Side-chain swaps in an antibody Fv modelled against a YhbY family RNA-binding protein

The target was a YhbY family RNA-binding protein from Euryarchaeota.

Target sequence: MQEEKRLPGKIRRRMRSMGIDISPAVNIGKRGIDAAMGEIDRQLKDLGLVKVKFLKSVVGERKELAREVAMRLDAELIEVRGRTFLLFRPREGWSKYLRKLRRGTGGGSNN

Starting Fv, numbered sequentially along each chain: VH: QVQLKESGPGLVAPSQSLSITCTVSGFSLNQNEISWIRQPPGKGLEWLGVIEYGILIHYNSAFLSRLSISKDNSKSQVFLKMNSLQTDDTAIYYCVRTRGGDSDVWGAGTTVTVSS VL: DVLMTQTPLSLPVSLGDQASISCRSSQSLLYSSGENYLEWYLQKPGQSPQLLIYKASNRASGVPDRFSGSGSGTDFTLKINRVEAEDLGLYYCFQDADPSNTFGGGTKLEIK

Modelled complex:
């Protein structure tokens, strides 16, 4: 399984910081990631930047499970933090989003 | 329910600065795009700029030197500032939640008149 | 910057006519994904603009099927199969392919 890294480090760090204030949108319980995959996909289509939480019934390999979710949904794994992980998938599609990042025009505040 | 409301100064003298506030509800600025669009009286739409996911900002290159977009997450607000106003900056100014094309939610707009 | 040229500037019609509006861009709006980042908007009198078509050919939610978009690259068309009174107003194409987005100049759909 290959982890795909498309975002510049500066953008990843900002998304990580923004993630502190994002509430989990989806829980992964004992039925595992397969049962949650559809809802995580729906949340990514709607929000683009989504936090997911592993319930206590899910033990072990949380980082590997998070990587698998990201790979299967064509999302970037921004951070794994405790029992949560933060995913990003641009609503407009990766090609357009990355072109915008490369073309980035200055002059505004990036929070 | 998703809502956006623009609040601006109404009347501004030439050469002064414009500040407009977009107050949003029903969604997070960190998870959405806010675009600024204006329409001069009797004329077409003009795209001014966007803030995406709360972190990436792009401007219409014609306005780059005098336009800035910023936000305050704690107040759920996005700000448009435009310097060096002239009479042809008179327009209705809109903030819009854009999603790259599958649905948009527009504010009602705020009219700014630039006149001595 | 991407220049968006709409024709015609004014399109007088009778109700029930088919109407066709052209939009040309100075640069391709097509991405390697196969998607064209071209939108169509309608602004009815006294209202905010509303999205009709996104990604060149997809109808936005609630838009009647008499509206259709077509084209790719630099040439795009909006068609209205049977014009109704509620369709009258200003039509704009819009590109969201370049980070500096642009509207076309507008087309007024009006009664003959």
């Amino acid at each position: 399984m290959q982890e795909e890294k498309r975002l510049p480090g500066k953008i990843r760090r900002r998304m990580r910081s923004m993630g502190i204030d994002i509430s989990p949108a989806v829980n992964i319980g004992k039925r595992g990631i397969d049962a949650a995959m559809g809802e995580i996909d729906r949340q990514l289509k709607d929000l683009g930047l989504v936090k997911v939480k592993f319930l206590k019934s899910v033990v072990g390999e949380r980082k590997e499970l998070a990587r698998e979710v990201a790979m299967r949904l064509d999302a970037e794994l921004i951070e794994v933090r405790g029992r949560t992980f933060l995913l990003f998938r641009p609503r407009e599609g990766w090609s357009k989003y990355l072109r915008k990042l490369r073309r980035g025009t200055g002059g505004g505040s990036n929070n | 329910q998703v809502q956006l409301k623009e609040s601006g100064p109404g009347l501004v003298a030439p050469s002064q600065s414009l500040s407009i506030t977009c107050t949003v509800s029903g969604f997070s600025l960190n998870q959405n795009e806010i675009s600024w669009i204006r329409q001069p009286p009797g004329k077409g739409l003009e795209w001014l700029g966007v803030i995406e996911y709360g972190i990436l900002i792009h401007y219409n290159s014609a306005f780059l030197s005098r336009l800035s977009i910023s936000k305050d997450n704690s107040k759920s607000q996005v700000f448009l500032k435009m310097n060096s106003l002239q009479t042809d900056d008179t327009a209705i100014y809109y903030c819009v939640r854009t999603r790259g094309g599958d649905s948009d939610v527009w504010g009602a707009g705020t009219t700014v008149t630039v006149s001595s | 910057d991407v220049l968006m040229t709409q024709t015609p500037l004014s399109l007088p019609v009778s109700l029930g006519d088919q109407a066709s509006i052209s939009c040309r861009s100075s640069q391709s709006l097509l991405y390697s994904s196969g998607e064209n980042y071209l939108e169509w908007y309608l602004q009815k009198p006294g209202q905010s603009p509303q999205l009709l078509i996104y990604k060149a050919s997809n109808r936005a939610s609630g838009v009647p099927d008499r509206f259709s978009g077509s084209g790719s690259g630099t040439d795009f068309t909006l068609k209205i199969n049977r014009v109704e009174a509620e369709d009258l107003g200003l039509y704009y194409c819009f590109q969201d392919a370049d980070p500096s987005n642009t509207f076309g100049g507008g087309t007024k759909l009006e009664i003959k």

All structures and changes in binding described here came from computation, not experiment.

The first variant was heavy-chain G54V/H58F. Gly54, in CDR-H2, had no stable contact, while His58 lay against the target's Lys100. The predicted effect was positive, and this variant became the template. Val54 met target Arg14, Met15 and Met18, and Phe58 covered Lys100 and Gly104. Added nonpolar contact probably helped, although the pose also shifted and neither swap was tested alone.

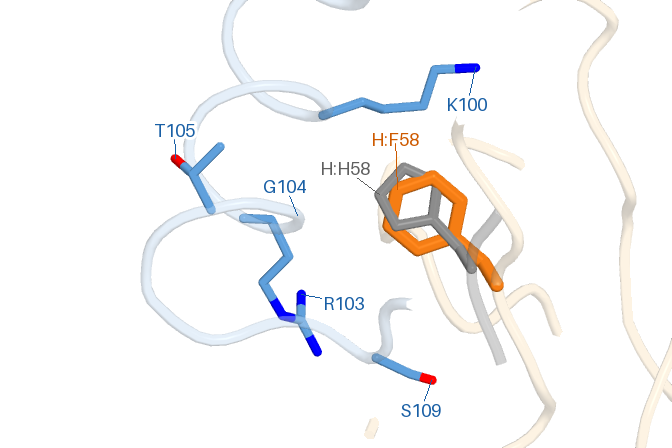
Heavy-chain H58F near target Lys100 and Gly104, with the old side chain gray, the new one orange and target residues blue. These views use one predicted model apiece and draw its polar contacts as dashes; the description keeps to bonds found in a majority of the models.

Heavy-chain Y53L/I55G altered the same loop. Tyr53 had hydrogen-bonded to the backbone of target Leu47, and Ile55 had rested on Lys10, Ile11 and Arg14. By the model, the variant was more likely to bind, and both swaps were carried forward. Leu53 settled against target Met18 and Leu49, whereas Gly55 only grazed Arg14. A hydrocarbon side chain may have suited that greasy patch, or removing Ile55 may have relieved crowding.

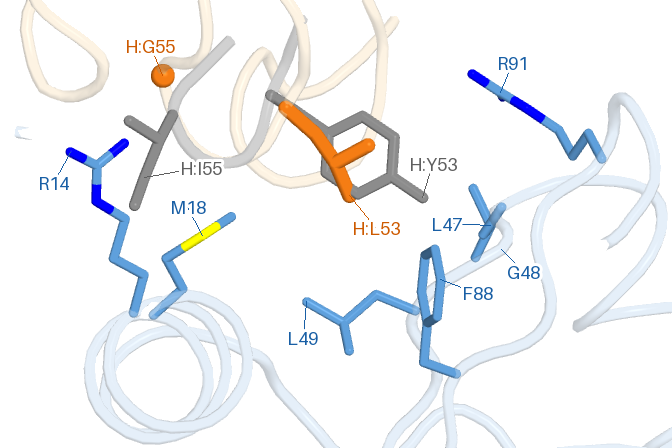
Heavy-chain Y53L/I55G among target Arg14, Met18, Leu47 and Leu49.

Heavy-chain N30D was paired with light-chain D96K. Asn30 had touched target Met18, and Asp96, in CDR-L3, had held target Lys96 by a salt bridge and a backbone hydrogen bond. Predicted binding was essentially unchanged, so the template stayed. Asp30 scarcely reached Met18, and the new lysine kept only the backbone bond. Tolerance of a charge reversal suggested that the salt bridge contributed little.

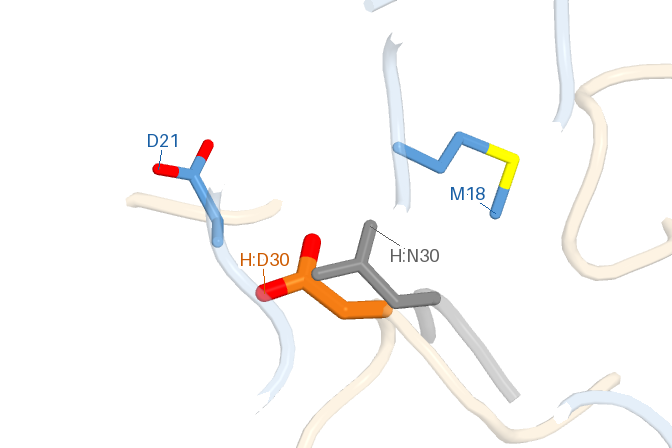
Heavy-chain N30D beside target Met18 and Asp21.

In heavy-chain N32D/L56P, the residues replaced were Asn32, which brushed target Arg91, and Leu56, which leaned on target Ile11. The pair was predicted to destabilize the complex greatly and was discarded. Asp32 formed a salt bridge with Arg91, while Pro56 contacted target Gly104 instead of Ile11. Losing the leucine's hydrophobic contact, or constraining the loop with proline, could have been responsible, but the aspartate could not be excluded.

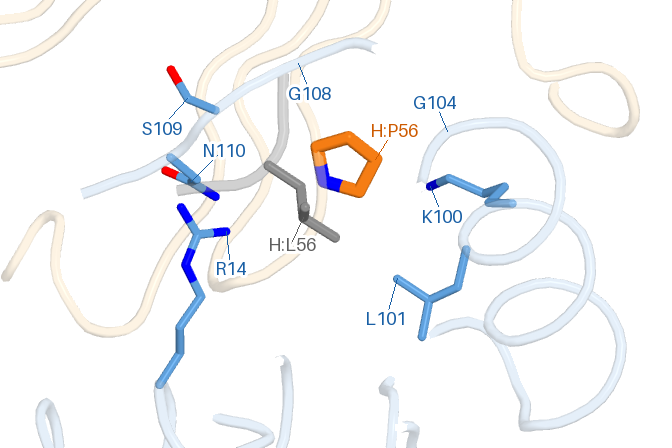
Heavy-chain L56P near target Leu101 and Gly104.

Heavy-chain S103N changed a CDR-H3 serine with no persistent target contact. This swap was predicted to strengthen binding and entered the template. Asn103 made no persistent contact either, although light-chain Asp96 now nestled against target Lys96. The contacts offered no clear explanation.

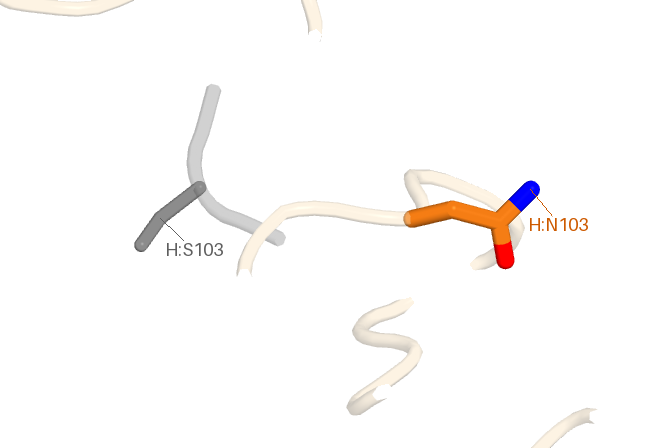
Heavy-chain S103N, with the old binder laid onto the new pose and no target residue close enough to draw.

Light-chain S33N concerned another serine without a lasting contact, this time in CDR-L1. The predicted effect was neutral, and the serine was retained. Asn33 only skimmed target Glu92 and Ser95, presumably too lightly to matter.

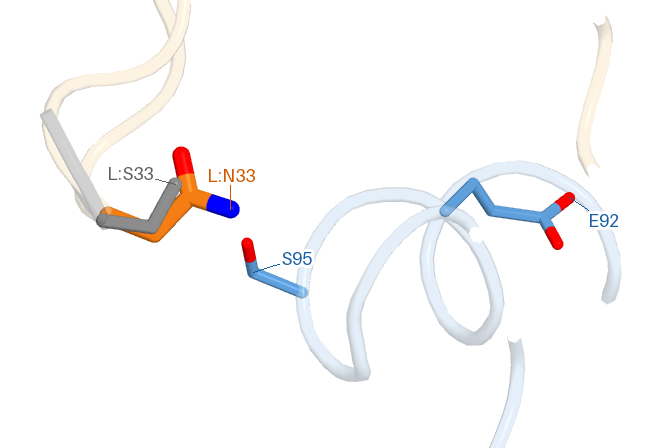
Light-chain S33N near target Glu92 and Ser95.

Light-chain Y31K replaced a tyrosine that lay across Ser95, Lys96 and Arg99 of a target helix and hydrogen-bonded to Arg99. The model made this variant far less likely to bind, and it was rejected. Lys31 lost those contacts and placed a positive charge near target Arg99. Repulsion probably compounded the loss of a flat ring, which can lie along the hydrocarbon stems of lysine and arginine.

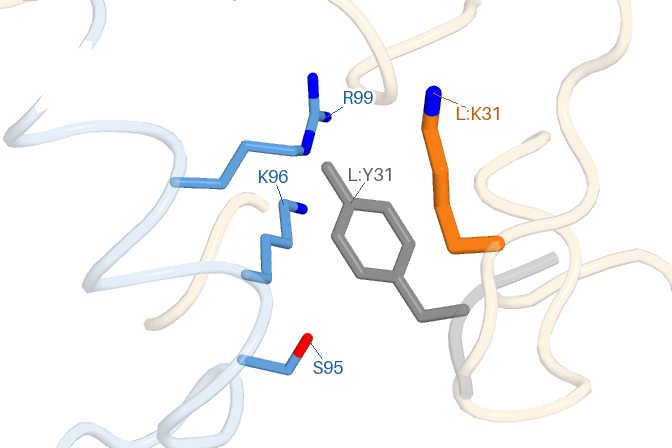
Light-chain Y31K facing target Ser95, Lys96 and Arg99.

Heavy-chain L56T was combined with light-chain Y37D. Leu56 had contacted target Ile11, while Tyr37 had rested on target Glu92 and Lys96 and hydrogen-bonded to the Glu92 backbone. A large weakening of binding was predicted, and the template was kept. Thr56 hardly reached Ile11 or Leu101. Asp37 gained a salt bridge to Lys96 but lost Glu92, and light-chain Tyr31 lost its hydrogen bond. The new ion pair apparently could not make up for shrinking two large side chains.

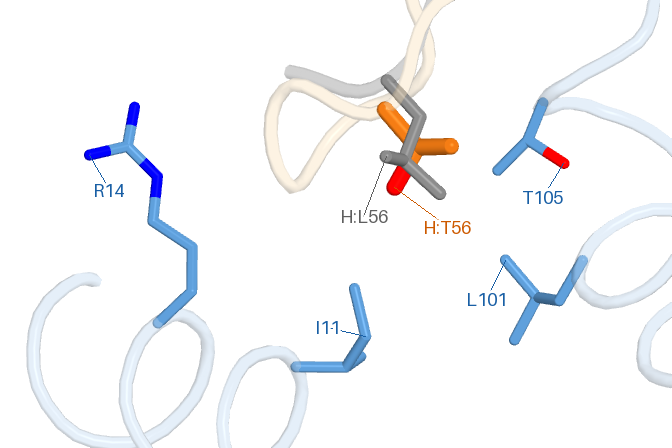
Heavy-chain L56T near target Ile11 and Leu101.

Heavy-chain N32D/G100H involved two residues with only marginal contacts, Asn32 with target Arg91 and Gly100 with Arg91, Glu92 and Lys96. The predicted effect was strongly negative, so neither swap was adopted. Asp32 again paired with Arg91, while His100 pressed against it and hydrogen-bonded to the backbone of target Lys45. Heavy-chain Arg99, however, no longer lay against target Asp46. Histidine may have distorted CDR-H3, though Asp32 had now appeared in two poor variants and remained equally suspect.

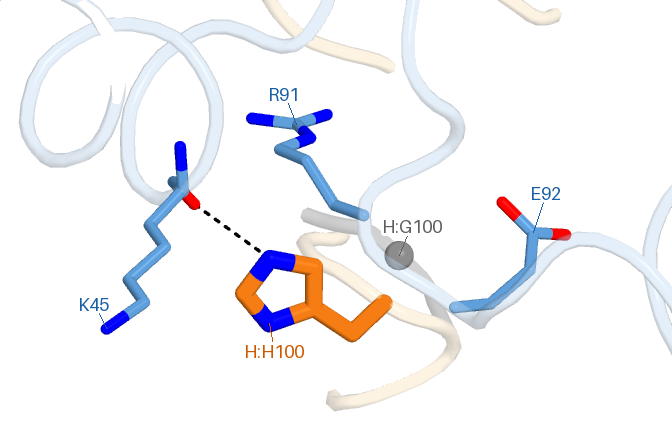
Heavy-chain G100H among target Lys45, Arg91 and Glu92.

Heavy-chain G101V accompanied light-chain Y31W. Gly101 had no regular contact, whereas Tyr31 covered target Ser95, Lys96 and Arg99. The combination was predicted to destabilize the complex and was set aside. Val101 remained clear of the target, and Trp31 covered the same residues as tyrosine but hydrogen-bonded to Ser95 instead of Arg99. Either the larger ring fitted less well or valine restricted a loop that needed glycine's flexibility.

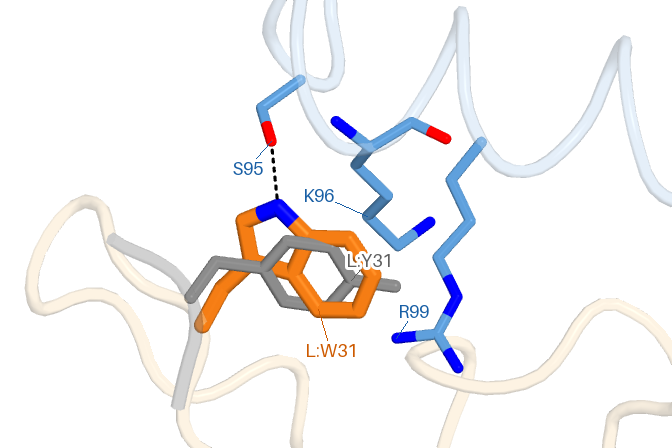
Light-chain Y31W against target Ser95, Lys96 and Arg99.

Light-chain D96G removed the side chain that touched target Lys96 and formed a salt bridge with it. The variant was about as likely to bind, by the model, and the template stood. Gly96 preserved the backbone hydrogen bond, just as lysine had, which reinforced the inference that this side chain was dispensable.

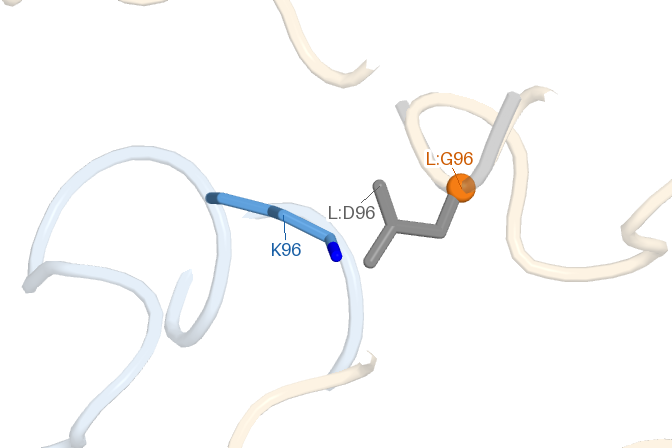
Light-chain D96G beside target Lys96.

Heavy-chain V54G/G55I restored the starting residues at both positions. Val54 had lain against target Arg14, Met15 and Met18, with a backbone hydrogen bond to Arg14, which Gly55 only grazed. The reversal was predicted to weaken binding and was not kept. Both new residues made backbone hydrogen bonds to Arg14, but Ile55 did not take over the valine's nonpolar contacts. A branched side chain thus seemed more useful at 54 than at 55.

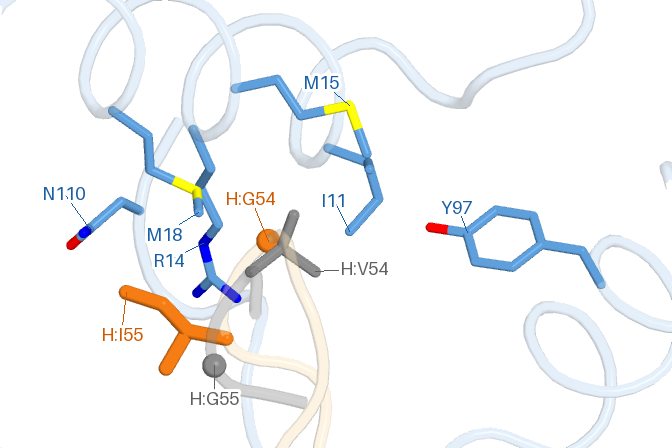
Heavy-chain V54G/G55I near target Arg14, Met15 and Met18.

Heavy-chain I57R exchanged an isoleucine that just reached target Asn110. No appreciable change in binding was predicted, and isoleucine stayed. Arg57 made a backbone hydrogen bond to Asn111, the target's terminal residue, but a bond to a probably mobile tail would be expected to add little.

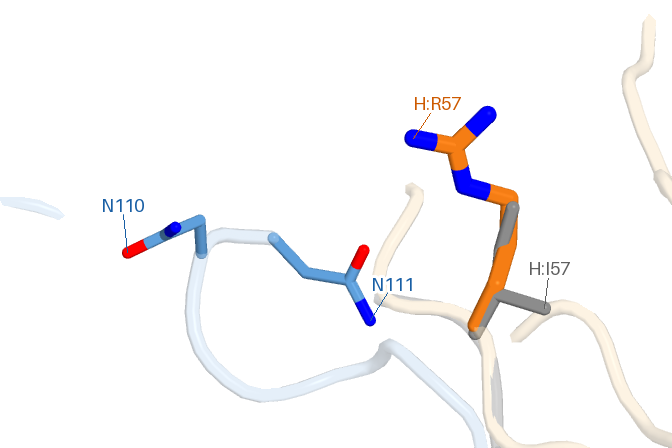
Heavy-chain I57R near target Asn110 and Asn111.

Heavy-chain E33D/L53F replaced Glu33, then in a salt bridge with target Arg91, and Leu53, which touched target Met18. The pair was predicted to stabilize the complex and became the new template. The shorter Asp33 had no stable contact, while Phe53 reached target Met15, Leu49 and Phe88. Fuller occupation of this hydrophobic patch was a plausible cause, but the shortened acid may also have contributed.

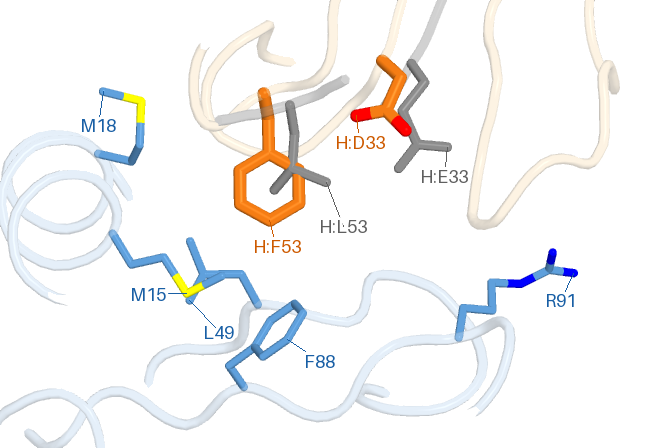
Heavy-chain E33D/L53F with target Met15, Leu49, Phe88 and Arg91.

In heavy-chain Y59L/G100K, the outgoing Tyr59 had no lasting contact, and Gly100 lightly touched target Arg91 and Glu92. Binding was predicted to weaken sharply, and both swaps were dropped. Leu59 stayed off the target, while the new lysine sat near the like charges of target Lys96 and Lys100. Repulsion was plausible, and the earlier histidine variant also fitted a need for a small residue here, although neither isolated position 100.

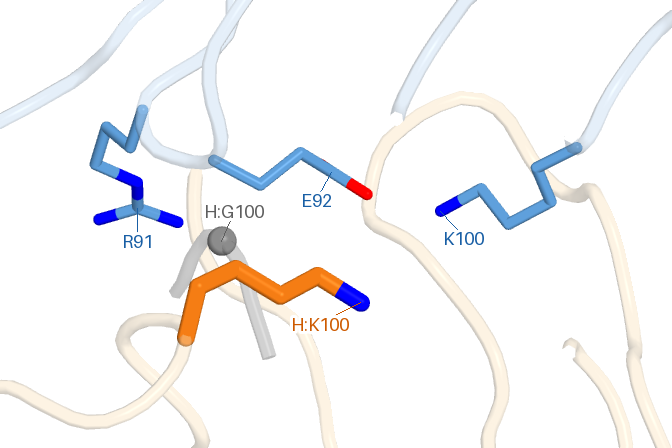
Heavy-chain G100K near target Arg91, Glu92 and Lys100.

Heavy-chain R99H was tested with light-chain Y31V. The arginine had formed a salt bridge with target Asp46, touched Leu47 and Arg91, and made a backbone hydrogen bond to Arg91. The tyrosine had spanned target Ser95, Lys96 and Arg99. By the model, this variant was much less likely to bind, leaving the template in place. His99 contacted and hydrogen-bonded to Arg91 but lost Asp46 and Leu47, and Val31 touched only target Arg99. Both replacements were probably too short, though their shares of the loss could not be separated.

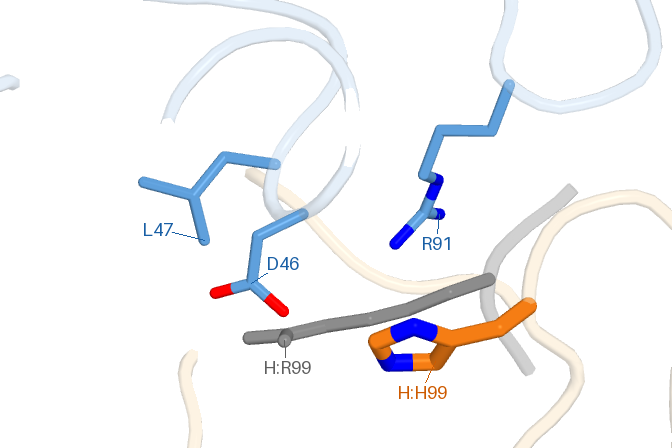
Heavy-chain R99H near target Asp46, Leu47 and Arg91.

Heavy-chain L56G took away the side chain resting on target Ile11. The predicted effect was negative, and leucine was retained. Gly56 merely brushed target Ser109, and neighbouring contacts rearranged. Together with the proline and threonine variants, this single swap suggested that position 56 needed a hydrophobic side chain long enough to engage Ile11.

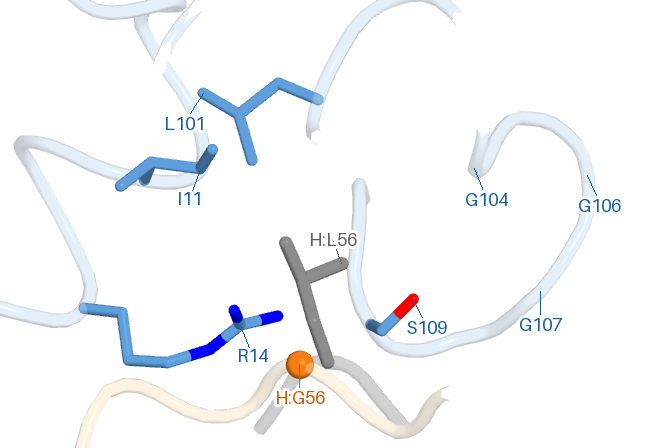
Heavy-chain L56G near target Ile11 and Ser109.

Light-chain Y31F removed only the hydroxyl from the tyrosine that covered target Ser95, Lys96 and Arg99 and hydrogen-bonded to Arg99. Predicted stability hardly changed, and the template was left as it was. Phe31 kept the ring contacts without that bond, while light-chain Ser32 gained a hydrogen bond to target Ser95. The six-membered ring therefore appeared to matter more than the hydroxyl.

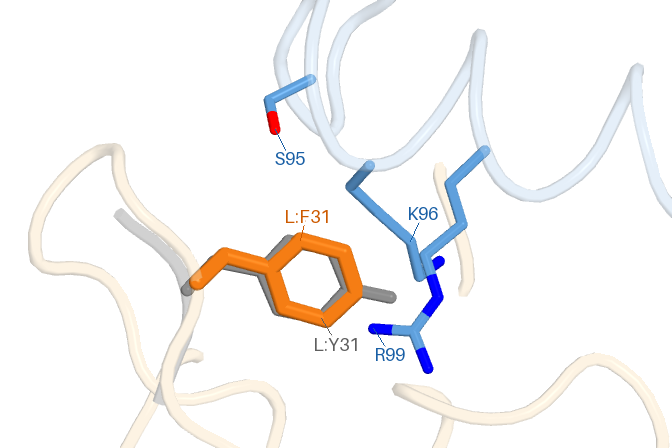
Light-chain Y31F against target Ser95, Lys96 and Arg99.

The best design overall carried heavy-chain E33D/Y53F/G54V/I55G/H58F/S103N and an unchanged light chain. It was predicted to bind far more strongly than the starting Fv, and its interface was modelled with confidence.

Final sequence: VH: QVQLKESGPGLVAPSQSLSITCTVSGFSLNQNDISWIRQPPGKGLEWLGVIEFVGLIFYNSAFLSRLSISKDNSKSQVFLKMNSLQTDDTAIYYCVRTRGGDNDVWGAGTTVTVSS VL: DVLMTQTPLSLPVSLGDQASISCRSSQSLLYSSGENYLEWYLQKPGQSPQLLIYKASNRASGVPDRFSGSGSGTDFTLKINRVEAEDLGLYYCFQDADPSNTFGGGTKLEIK

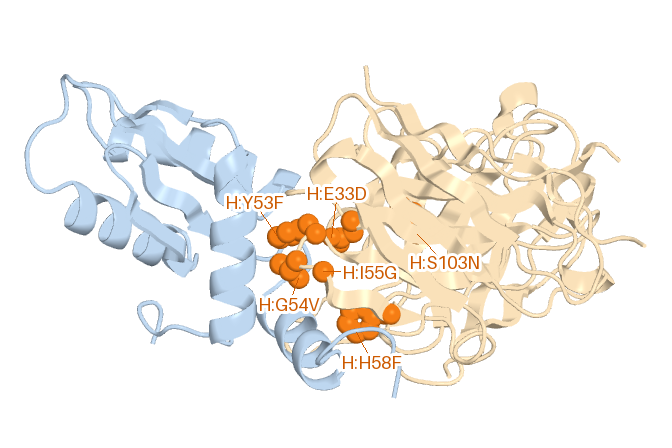
The final complex, with the target pale blue, the binder pale orange and side chains that differ from the start as orange spheres.

The predictions favored a nonpolar CDR-H2 against the target's hydrophobic patch. Heavy-chain Phe53 met Met15, Leu49 and Phe88, Val54 met Ile11 and Met15, and Leu56 met Ile11, with glycine at 55 between them. Nearby, heavy-chain Phe58 covered target Lys100 and Gly104. On the basic helix, the model preferred tyrosine or phenylalanine at light-chain 31. It also favored keeping light-chain Tyr37 against target Glu92 and Lys96, and the long, positive heavy-chain Arg99 at target Asp46, although both were changed only in pairs. Heavy-chain Asn103 was favored for reasons that remained unclear.

Other contacts persisted but were never varied, including heavy-chain Gln31 with target Ile22, Leu47 and Leu49, and the salt bridges from heavy-chain Glu52 to target Lys100 and light-chain Asp98 to target Arg103. Light-chain 33 and 96 and heavy-chain 30 and 57 tolerated the swaps tried. The predictions argued against lysine at light-chain 31 and against shortening heavy-chain Leu56. Less directly, they disfavored aspartate at heavy-chain 32 and larger residues in place of the CDR-H3 glycines. Overall, they favored well-fitted hydrophobic and aromatic side chains over additional salt bridges.